Substitutions in a nanobody directed at a bacterial SPOR domain-containing protein

The nanobody covers a patch of this bacterial SPOR domain-containing protein made up of an exposed loop, one face of a helix and a stretch near the N-terminus. The surface mixes aromatic and aliphatic side chains with charged ones. All structures here are predicted, and every verdict on binding is computed from them rather than measured.

Target sequence: MPDTSKIINGKKFMWDFVIYESKKEAQDLMQKFKDDGFEVELIEEENKYLLYTRRVVTEIVVEGEAPV

Starting nanobody: EVQLQASGGGLVQAGGSLRLSCAASGSTDGIRVRAWYRQSPGKERELVAKSARLVIRYADSVKGRFTISNDAAKNTVDLQMNSLKPEDTAVYYCNAIVVLESDYYDRVYDVWGQGTQVTVSS

Predicted structure:
């Protein structure tokens, strides 16, 4: 099972719990996460693709929502 | 801790429909994935449908016939099963993946509901 989280550039990213077999599909979902206010990292492992996500919180926004 | 309660199984003729429901209770805030699996006698348990934040996955054998849906407010995940075939006969299990975050360490665990029998007659 992929790591549930990773530290990337000093920030904690959480796996979205999906294994993508197509790079195109992973890139499409990566864009959807970014549109939803997440930073996203695409990791390739053994011809499969993983998305690690982190909700971006700005200093002026009060968020009541937890990311998935 | 999270507990799952599956319901809605039964006997149905081929071509018919059933709707399974899985209610989650307990500390449900950490649920990241909700899924349905099934197991036929003598076979390994297989994924039927999986719902993550932005992605829904189906087994190839059920695409176009089964639909998974979430109600986060009610903490339920349903599986609508249409155009049922004898090959769909199995015990169906709901599953959740739960993440408990802390400052120092995340804990990840699976939760399984009790099975509900689906039998599709010719």
């Amino acid at each position: 099972m992929p790591d549930t989280s990773k530290i990337i550039n000093g920030k904690k990213f959480m796996w979205d719990f999906v294994i993508y077999e197509s790079k195109k599909e992973a890139q499409d979902l990566m864009q959807k996460f970014k549109d939803d206010g997440f930073e996203v990292e695409l990791i390739e492992e053994e011809n499969k693709y993983l998305l690690y996500t982190r909700r971006v919180v700005t200093e002026i926004v009060v968020e009541g929502e937890a990311p998935v | 801790e999270v507990q799952l309660q599956a319901s809605g199984g039964g006997l149905v003729q081929a071509g018919g429909s059933l709707r399974l429901s899985c209610a989650a209770s307990g500390s449900t805030d950490g649920i990241r994935v909700r899924a349905w699996y099934r197991q036929s006698p003598g076979k390994e348990r297989e994924l039927v449908a999986k719902s993550a934040r932005l992605v829904i996955r189906y087994a190839d054998s059920v695409k176009g016939r089964f639909t998974i849906s979430n109600d986060a407010a009610k903490n339920t995940v349903d599986l609508q099963m249409n155009s049922l075939k004898p090959e769909d006969t199995a015990v169906y299990y709901c599953n959740a993946i739960v993440v408990l975050e802390s400052d120092y360490y995340d804990r990840v665990y699976d939760v399984w509901g009790q099975g509900t029998q689906v039998t599709v007659s010719s």

Residues are numbered sequentially along each chain, without an antibody numbering scheme. Each trial modifies the best design so far and is compared with it.

Carrying A52I and L54R, both in CDR2, the complex is predicted to be far less stable than the starting one. Originally A52 only grazes target D16 and V18, while L54 rests against the target helix at L29, K32 and F33. The variant cannot be placed reliably, so its contacts are unknown. Added bulk at 52 or a charge on a largely nonpolar patch could be responsible.

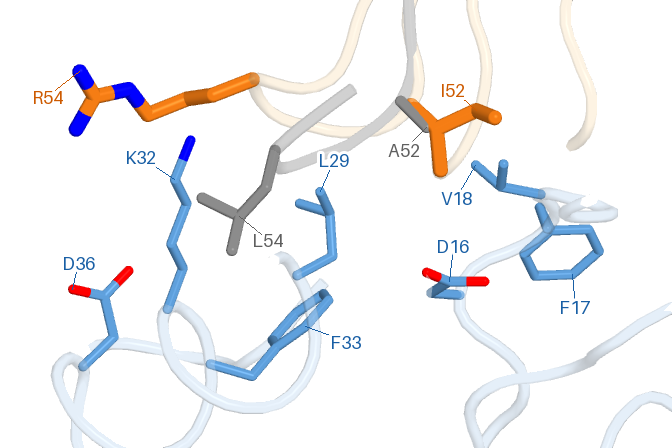
L54R and A52I overlaid on the earlier pose near target F17, K32 and F33, with old side chains gray, new ones orange and target residues blue. Only one of the repeated predictions is pictured each time, with dashes for its possible hydrogen bonds; the text follows the consensus of the predictions, so the two can differ.

With I97Y and E101L in CDR3, predicted binding worsens. Beforehand, I97 lies against target F17 and E101 forms a salt bridge with target K12. Leucine cannot keep that charge pair, and tyrosine may crowd F17, but no dependable pose emerges to show either effect.

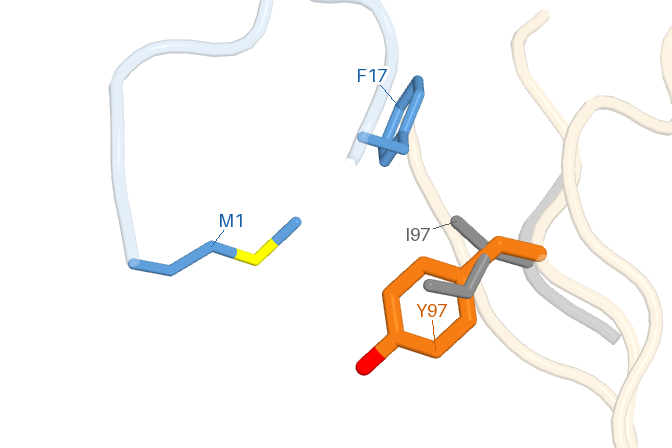
I97Y with target M1 and F17.

For the D106W variant, the computed strength of binding shrinks. D106, in CDR3, is a second salt-bridge partner for target K12. Replacing its carboxylate with a large neutral ring plausibly costs that attraction, although the variant's position on the target is uncertain.

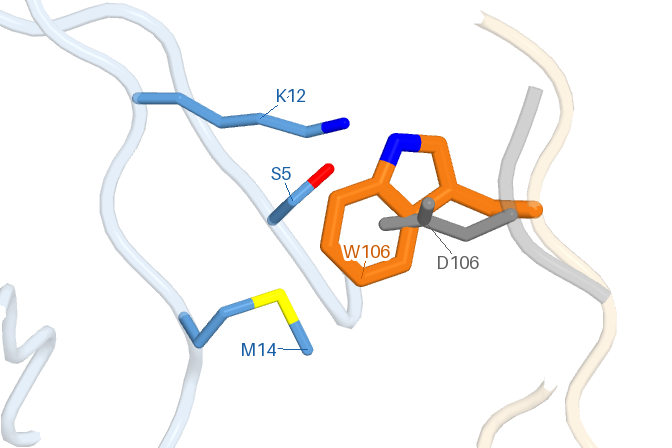
D106W with target S5, K12 and M14.

As far as binding goes, V55T together with I97M is predicted to be beneficial. In CDR2, V55 touches target V18, Y20 and L29. Threonine, similar in shape, keeps the V18 contact and adds a hydroxyl that can account for a new hydrogen bond to Y20. M97 meets target F17 as isoleucine did.

Binder R53 also shifts, leaving target F38 and the like-charged target R55 to contact D16 and hydrogen-bond with target T53. The gain cannot be assigned to either substitution alone, and both are carried forward.

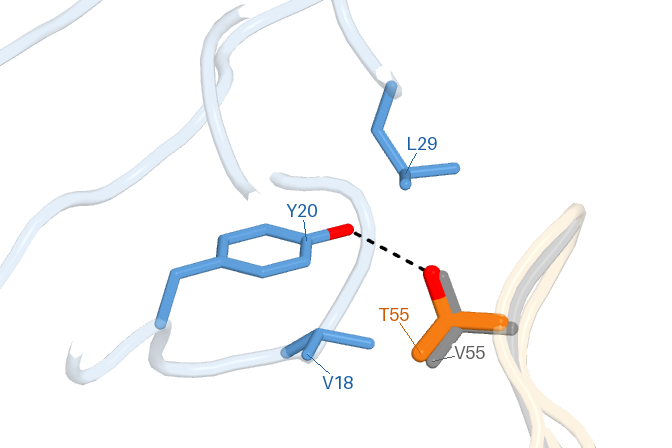
V55T with target V18, Y20 and L29.

If we introduce D106A, we see much looser binding in the prediction, with no well-defined pose. Alanine removes the salt bridge to target K12 without adding bulk. Since both a small and a large neutral residue fare poorly, loss of the carboxylate is a likelier explanation than crowding alone.

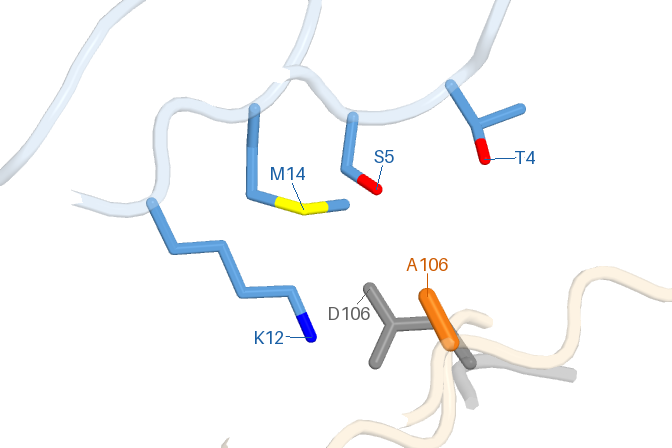
D106A with target T4, S5, K12 and M14.

With R53G present in CDR2, the binder's hold is expected to tighten. The arginine contacts target D16 and F33 and hydrogen-bonds to target T53, whereas glycine only brushes D16 and F33. These lost contacts do not explain the gain; glycine may let the loop settle into a more comfortable shape. R53G joins the best design so far.

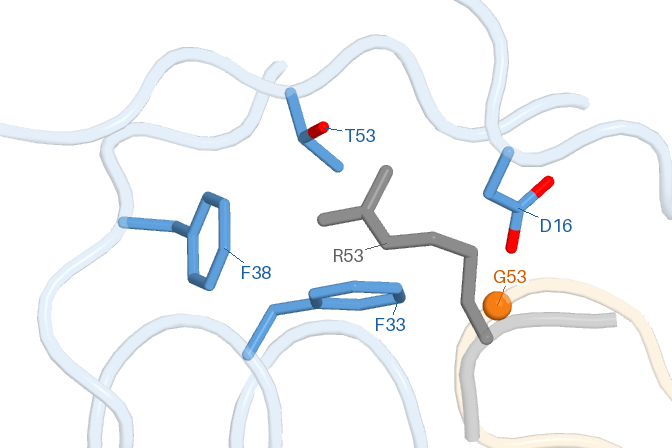
R53G with target D16, F33, F38 and T53.

Carrying D106H, the modelled complex appears far less stable than the best design so far, and its arrangement is unresolved. Histidine is polar and can form hydrogen bonds, but it lacks the negative charge that D106 presents to target K12. Polarity alone therefore seems insufficient here.

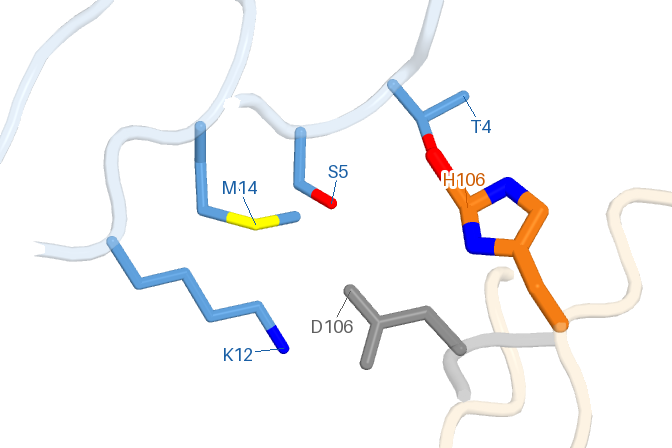
D106H with target T4, S5, K12 and M14.

With V33I in CDR1 and R57N in CDR2, predicted binding worsens sharply. I33 contacts target F17 just as valine did. R57, however, both hydrogen-bonds to the backbone of target I19 and forms a salt bridge with target E25, and the shorter, neutral asparagine makes no lasting contact.

Binder K50 also loses its hydrogen bond to the F17 backbone, while L54 picks up target L29. The missing polar links are a plausible cause, though the two substitutions are not tested separately.

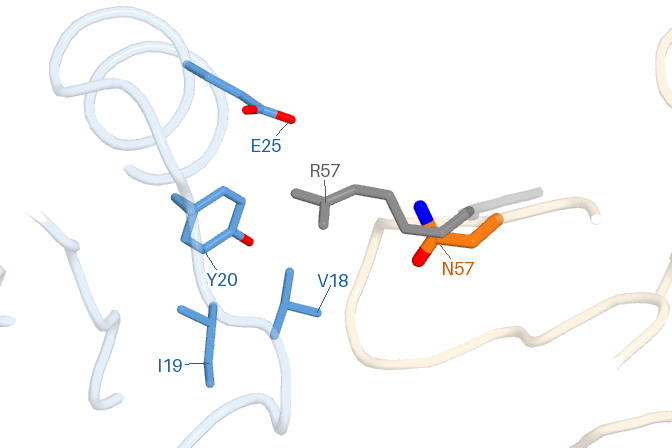
R57N with target V18, I19, Y20 and E25.

For the variant with V99I and D106Y, both in CDR3, computed binding strength falls steeply, and no reliable pose is found. V99 sits against target F17, where isoleucine would add one carbon. Tyrosine removes the charge facing target K12. The single substitutions at 106 suggest that this loss could suffice, leaving the effect of V99I unknown.

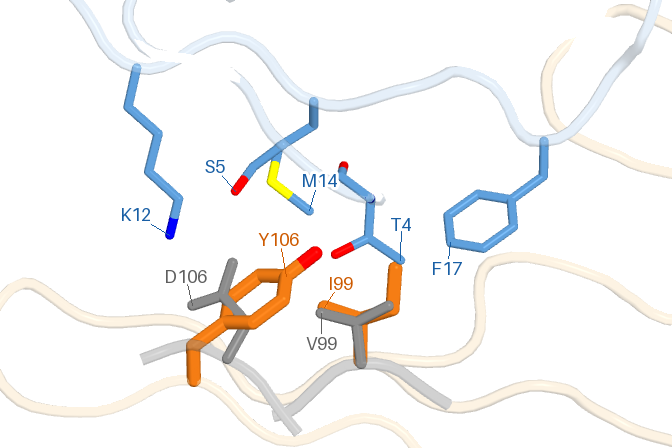
D106Y and V99I overlaid on the earlier pose near target K12, M14 and F17.

R32W combined with L54R is predicted to be strongly detrimental. R32, in CDR1, lies against target F17, and L54 now contacts target K32 and F33. The variant has no trustworthy placement. L54R again accompanies a large loss, but each time it has had a partner that could share responsibility.

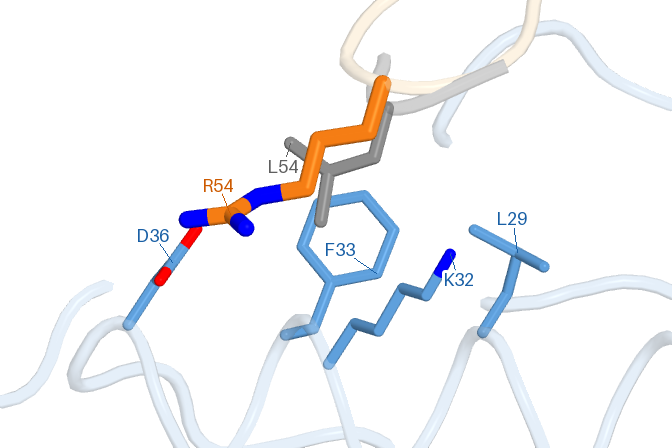
L54R overlaid on the earlier pose near target L29, K32, F33 and D36.

If we introduce A52I and T55F, the modelled binding is much looser, with an uncertain pose. In the best design so far, A52 fits against target F17, while T55 touches target V18 and hydrogen-bonds to Y20. Both replacements are larger, and phenylalanine has no hydroxyl, so crowding and a lost hydrogen bond are both possible causes.

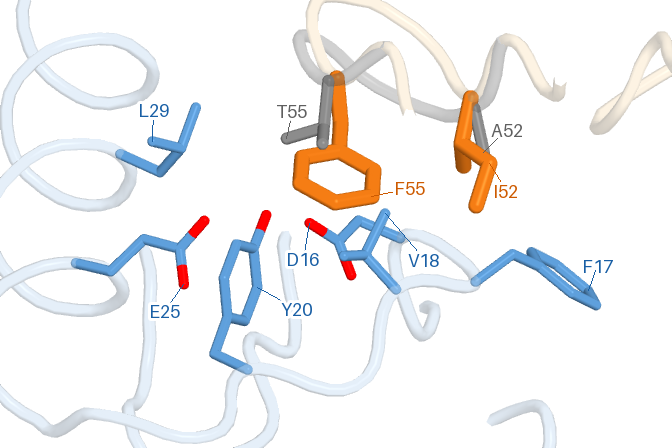
T55F and A52I overlaid on the earlier pose near target F17, V18 and Y20.

With L54R alone, the binder's hold is expected to loosen greatly. Leucine contacts target K32 and F33. Arginine keeps F33, gives up K32 and reaches target D36 to form a salt bridge. That new charge pair apparently cannot replace leucine's nonpolar fit, perhaps because it is exposed to water and lies near the positive K32.

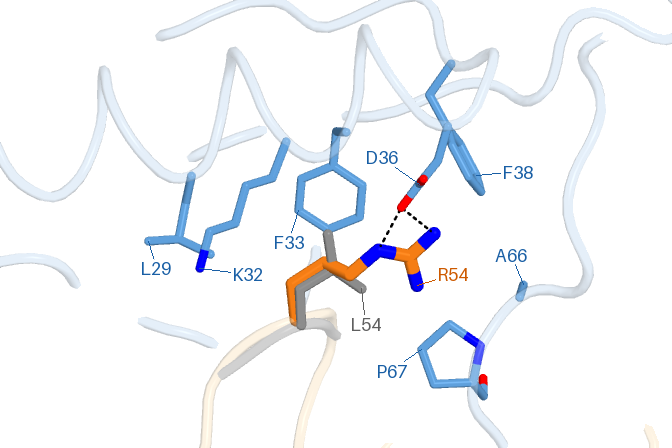
L54R with target L29, K32, F33, D36 and F38.

Carrying L54I, the complex is predicted to be far less stable, and the binder cannot be positioned with confidence. Isoleucine matches leucine in size and hydrophobicity but branches closer to the backbone. The site against target K32 and F33, or the CDR2 loop itself, thus seems sensitive to shape.

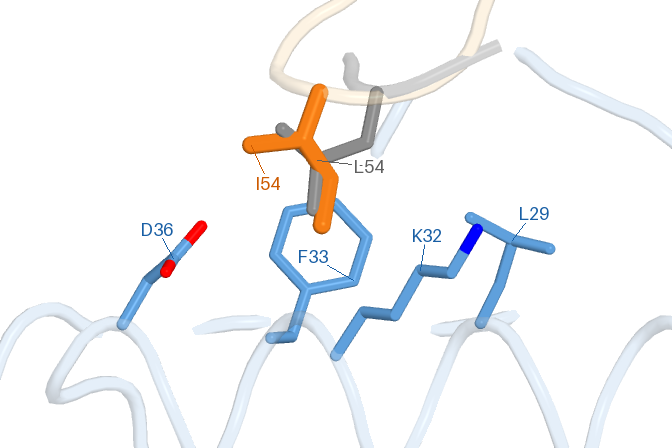
L54I with target L29, K32, F33 and D36.

With K50R in CDR2, predicted binding improves. Both lysine and arginine hydrogen-bond to the backbone of target F17, and in the variant binder V108, in CDR3, also comes against F17. The broader guanidinium group may hold that backbone in a position that suits the surrounding side chains. K50R is carried forward.

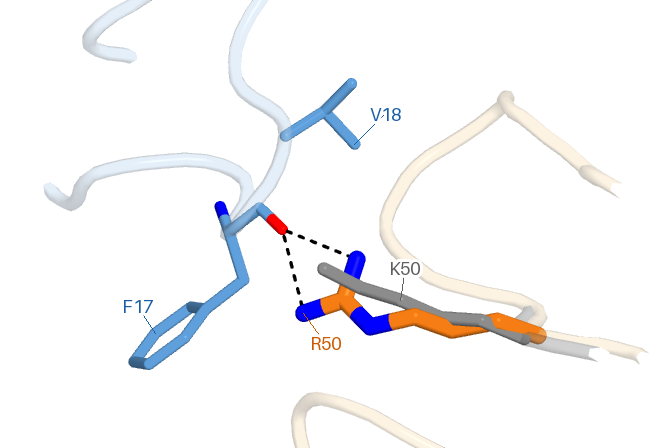
K50R with target F17 and V18.

For the variant with R32W and G53R, computed binding strength drops markedly. W32 keeps the contact with target F17 and adds M14, while the restored R53 regains target D16, F33 and the hydrogen bond to T53. Meanwhile, binder A52 loses F17 and V108 loses target T4.

The larger side chains may gain their own contacts by disturbing others. Reversing the favorable R53G probably contributes, so the cost of tryptophan itself is unclear.

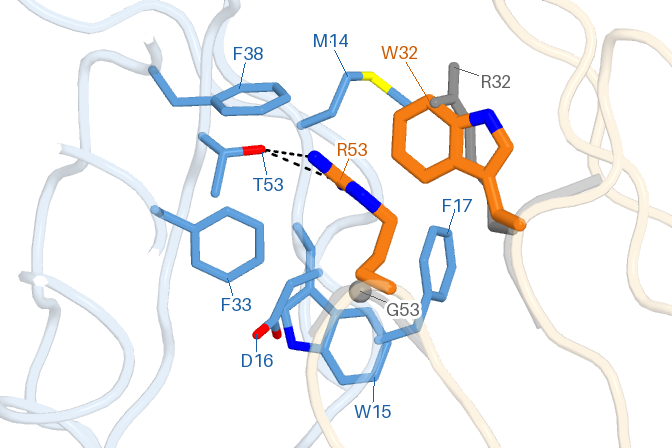
G53R and R32W with target M14, D16, F17, F33 and T53.

L54T is predicted to be highly detrimental to binding. The short, polar threonine loses leucine's contacts with target K32 and F33 and only skims L29. Binder T55 also loses its hydrogen bond to target Y20, and V108 parts from F17. This suggests that leucine helps seat the binder well beyond its own contacts.

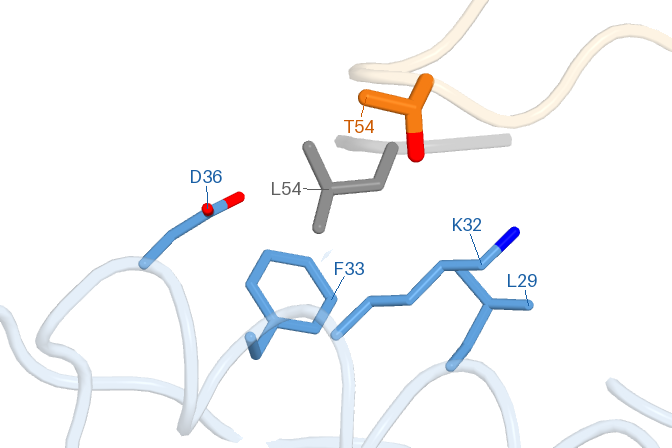
L54T with target L29, K32, F33 and D36.

If we introduce L54P and R57K, the prediction is for much looser binding, without a settled pose. Proline restricts the backbone and lacks leucine's reach toward target K32 and F33. Lysine keeps the positive charge but may not engage both the I19 backbone and E25 of the target as arginine does. Given the sensitivity of position 54, this says little about lysine alone.

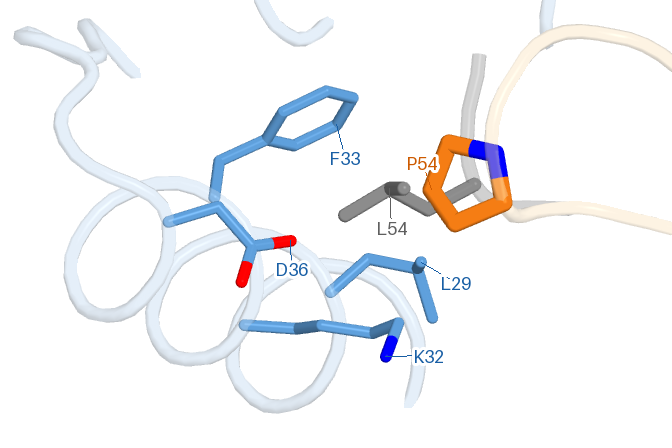
L54P with target L29, K32, F33 and D36.

With R32I and M97F present, the binder's hold is expected to weaken greatly. Both original residues lay long, flexible side chains against target F17. A shorter, branched isoleucine and a rigid phenylalanine may fit that ring poorly, but the variant's pose is too uncertain to tell which matters.

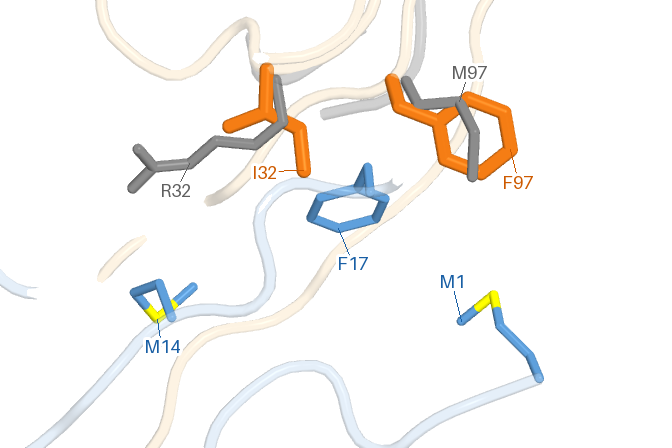
R32I and M97F overlaid on the earlier pose near target M1, M14 and F17.

The best design overall carries K50R, R53G, V55T and I97M. It is predicted to bind far better than the starting nanobody, and its interface is modelled with confidence.

Final nanobody: EVQLQASGGGLVQAGGSLRLSCAASGSTDGIRVRAWYRQSPGKERELVARSAGLTIRYADSVKGRFTISNDAAKNTVDLQMNSLKPEDTAVYYCNAMVVLESDYYDRVYDVWGQGTQVTVSS

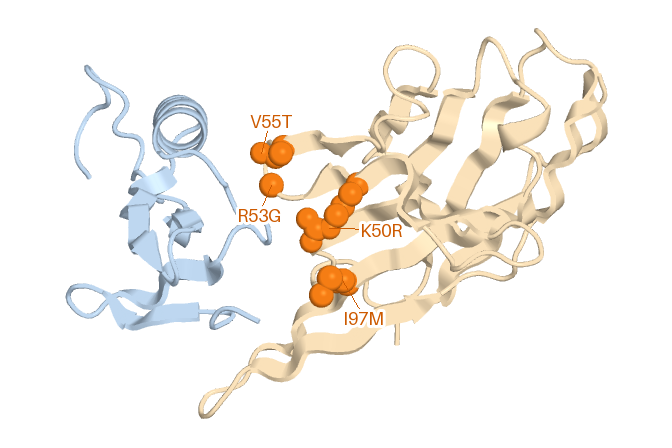
The whole final complex, with the target pale blue, the binder pale orange and the side chains that differ from the start as orange spheres.

The predictions favor a binder that encloses target F17 with aliphatic surfaces, supplied here by R32, V33, A52, M97, V99 and V108, while R50 hydrogen-bonds to its backbone. V99 and V108 also reach target T4, and V108 touches M1. Aromatic or larger replacements around F17 appear only in unfavorable pairs, so their individual costs remain uncertain.

In CDR2, the models favor glycine over arginine at 53 and specifically leucine at 54, against target K32 and F33. They also support a small hydroxyl-bearing residue at 55 for target Y20, and arginine at 57 for the I19 backbone and E25. In CDR3, acidic residues face target K12, with the clearest evidence for D106, which also hydrogen-bonds to target S5. The predictions argue most firmly against removing that charge or replacing L54, even with a close chemical relative or a residue that adds a salt bridge.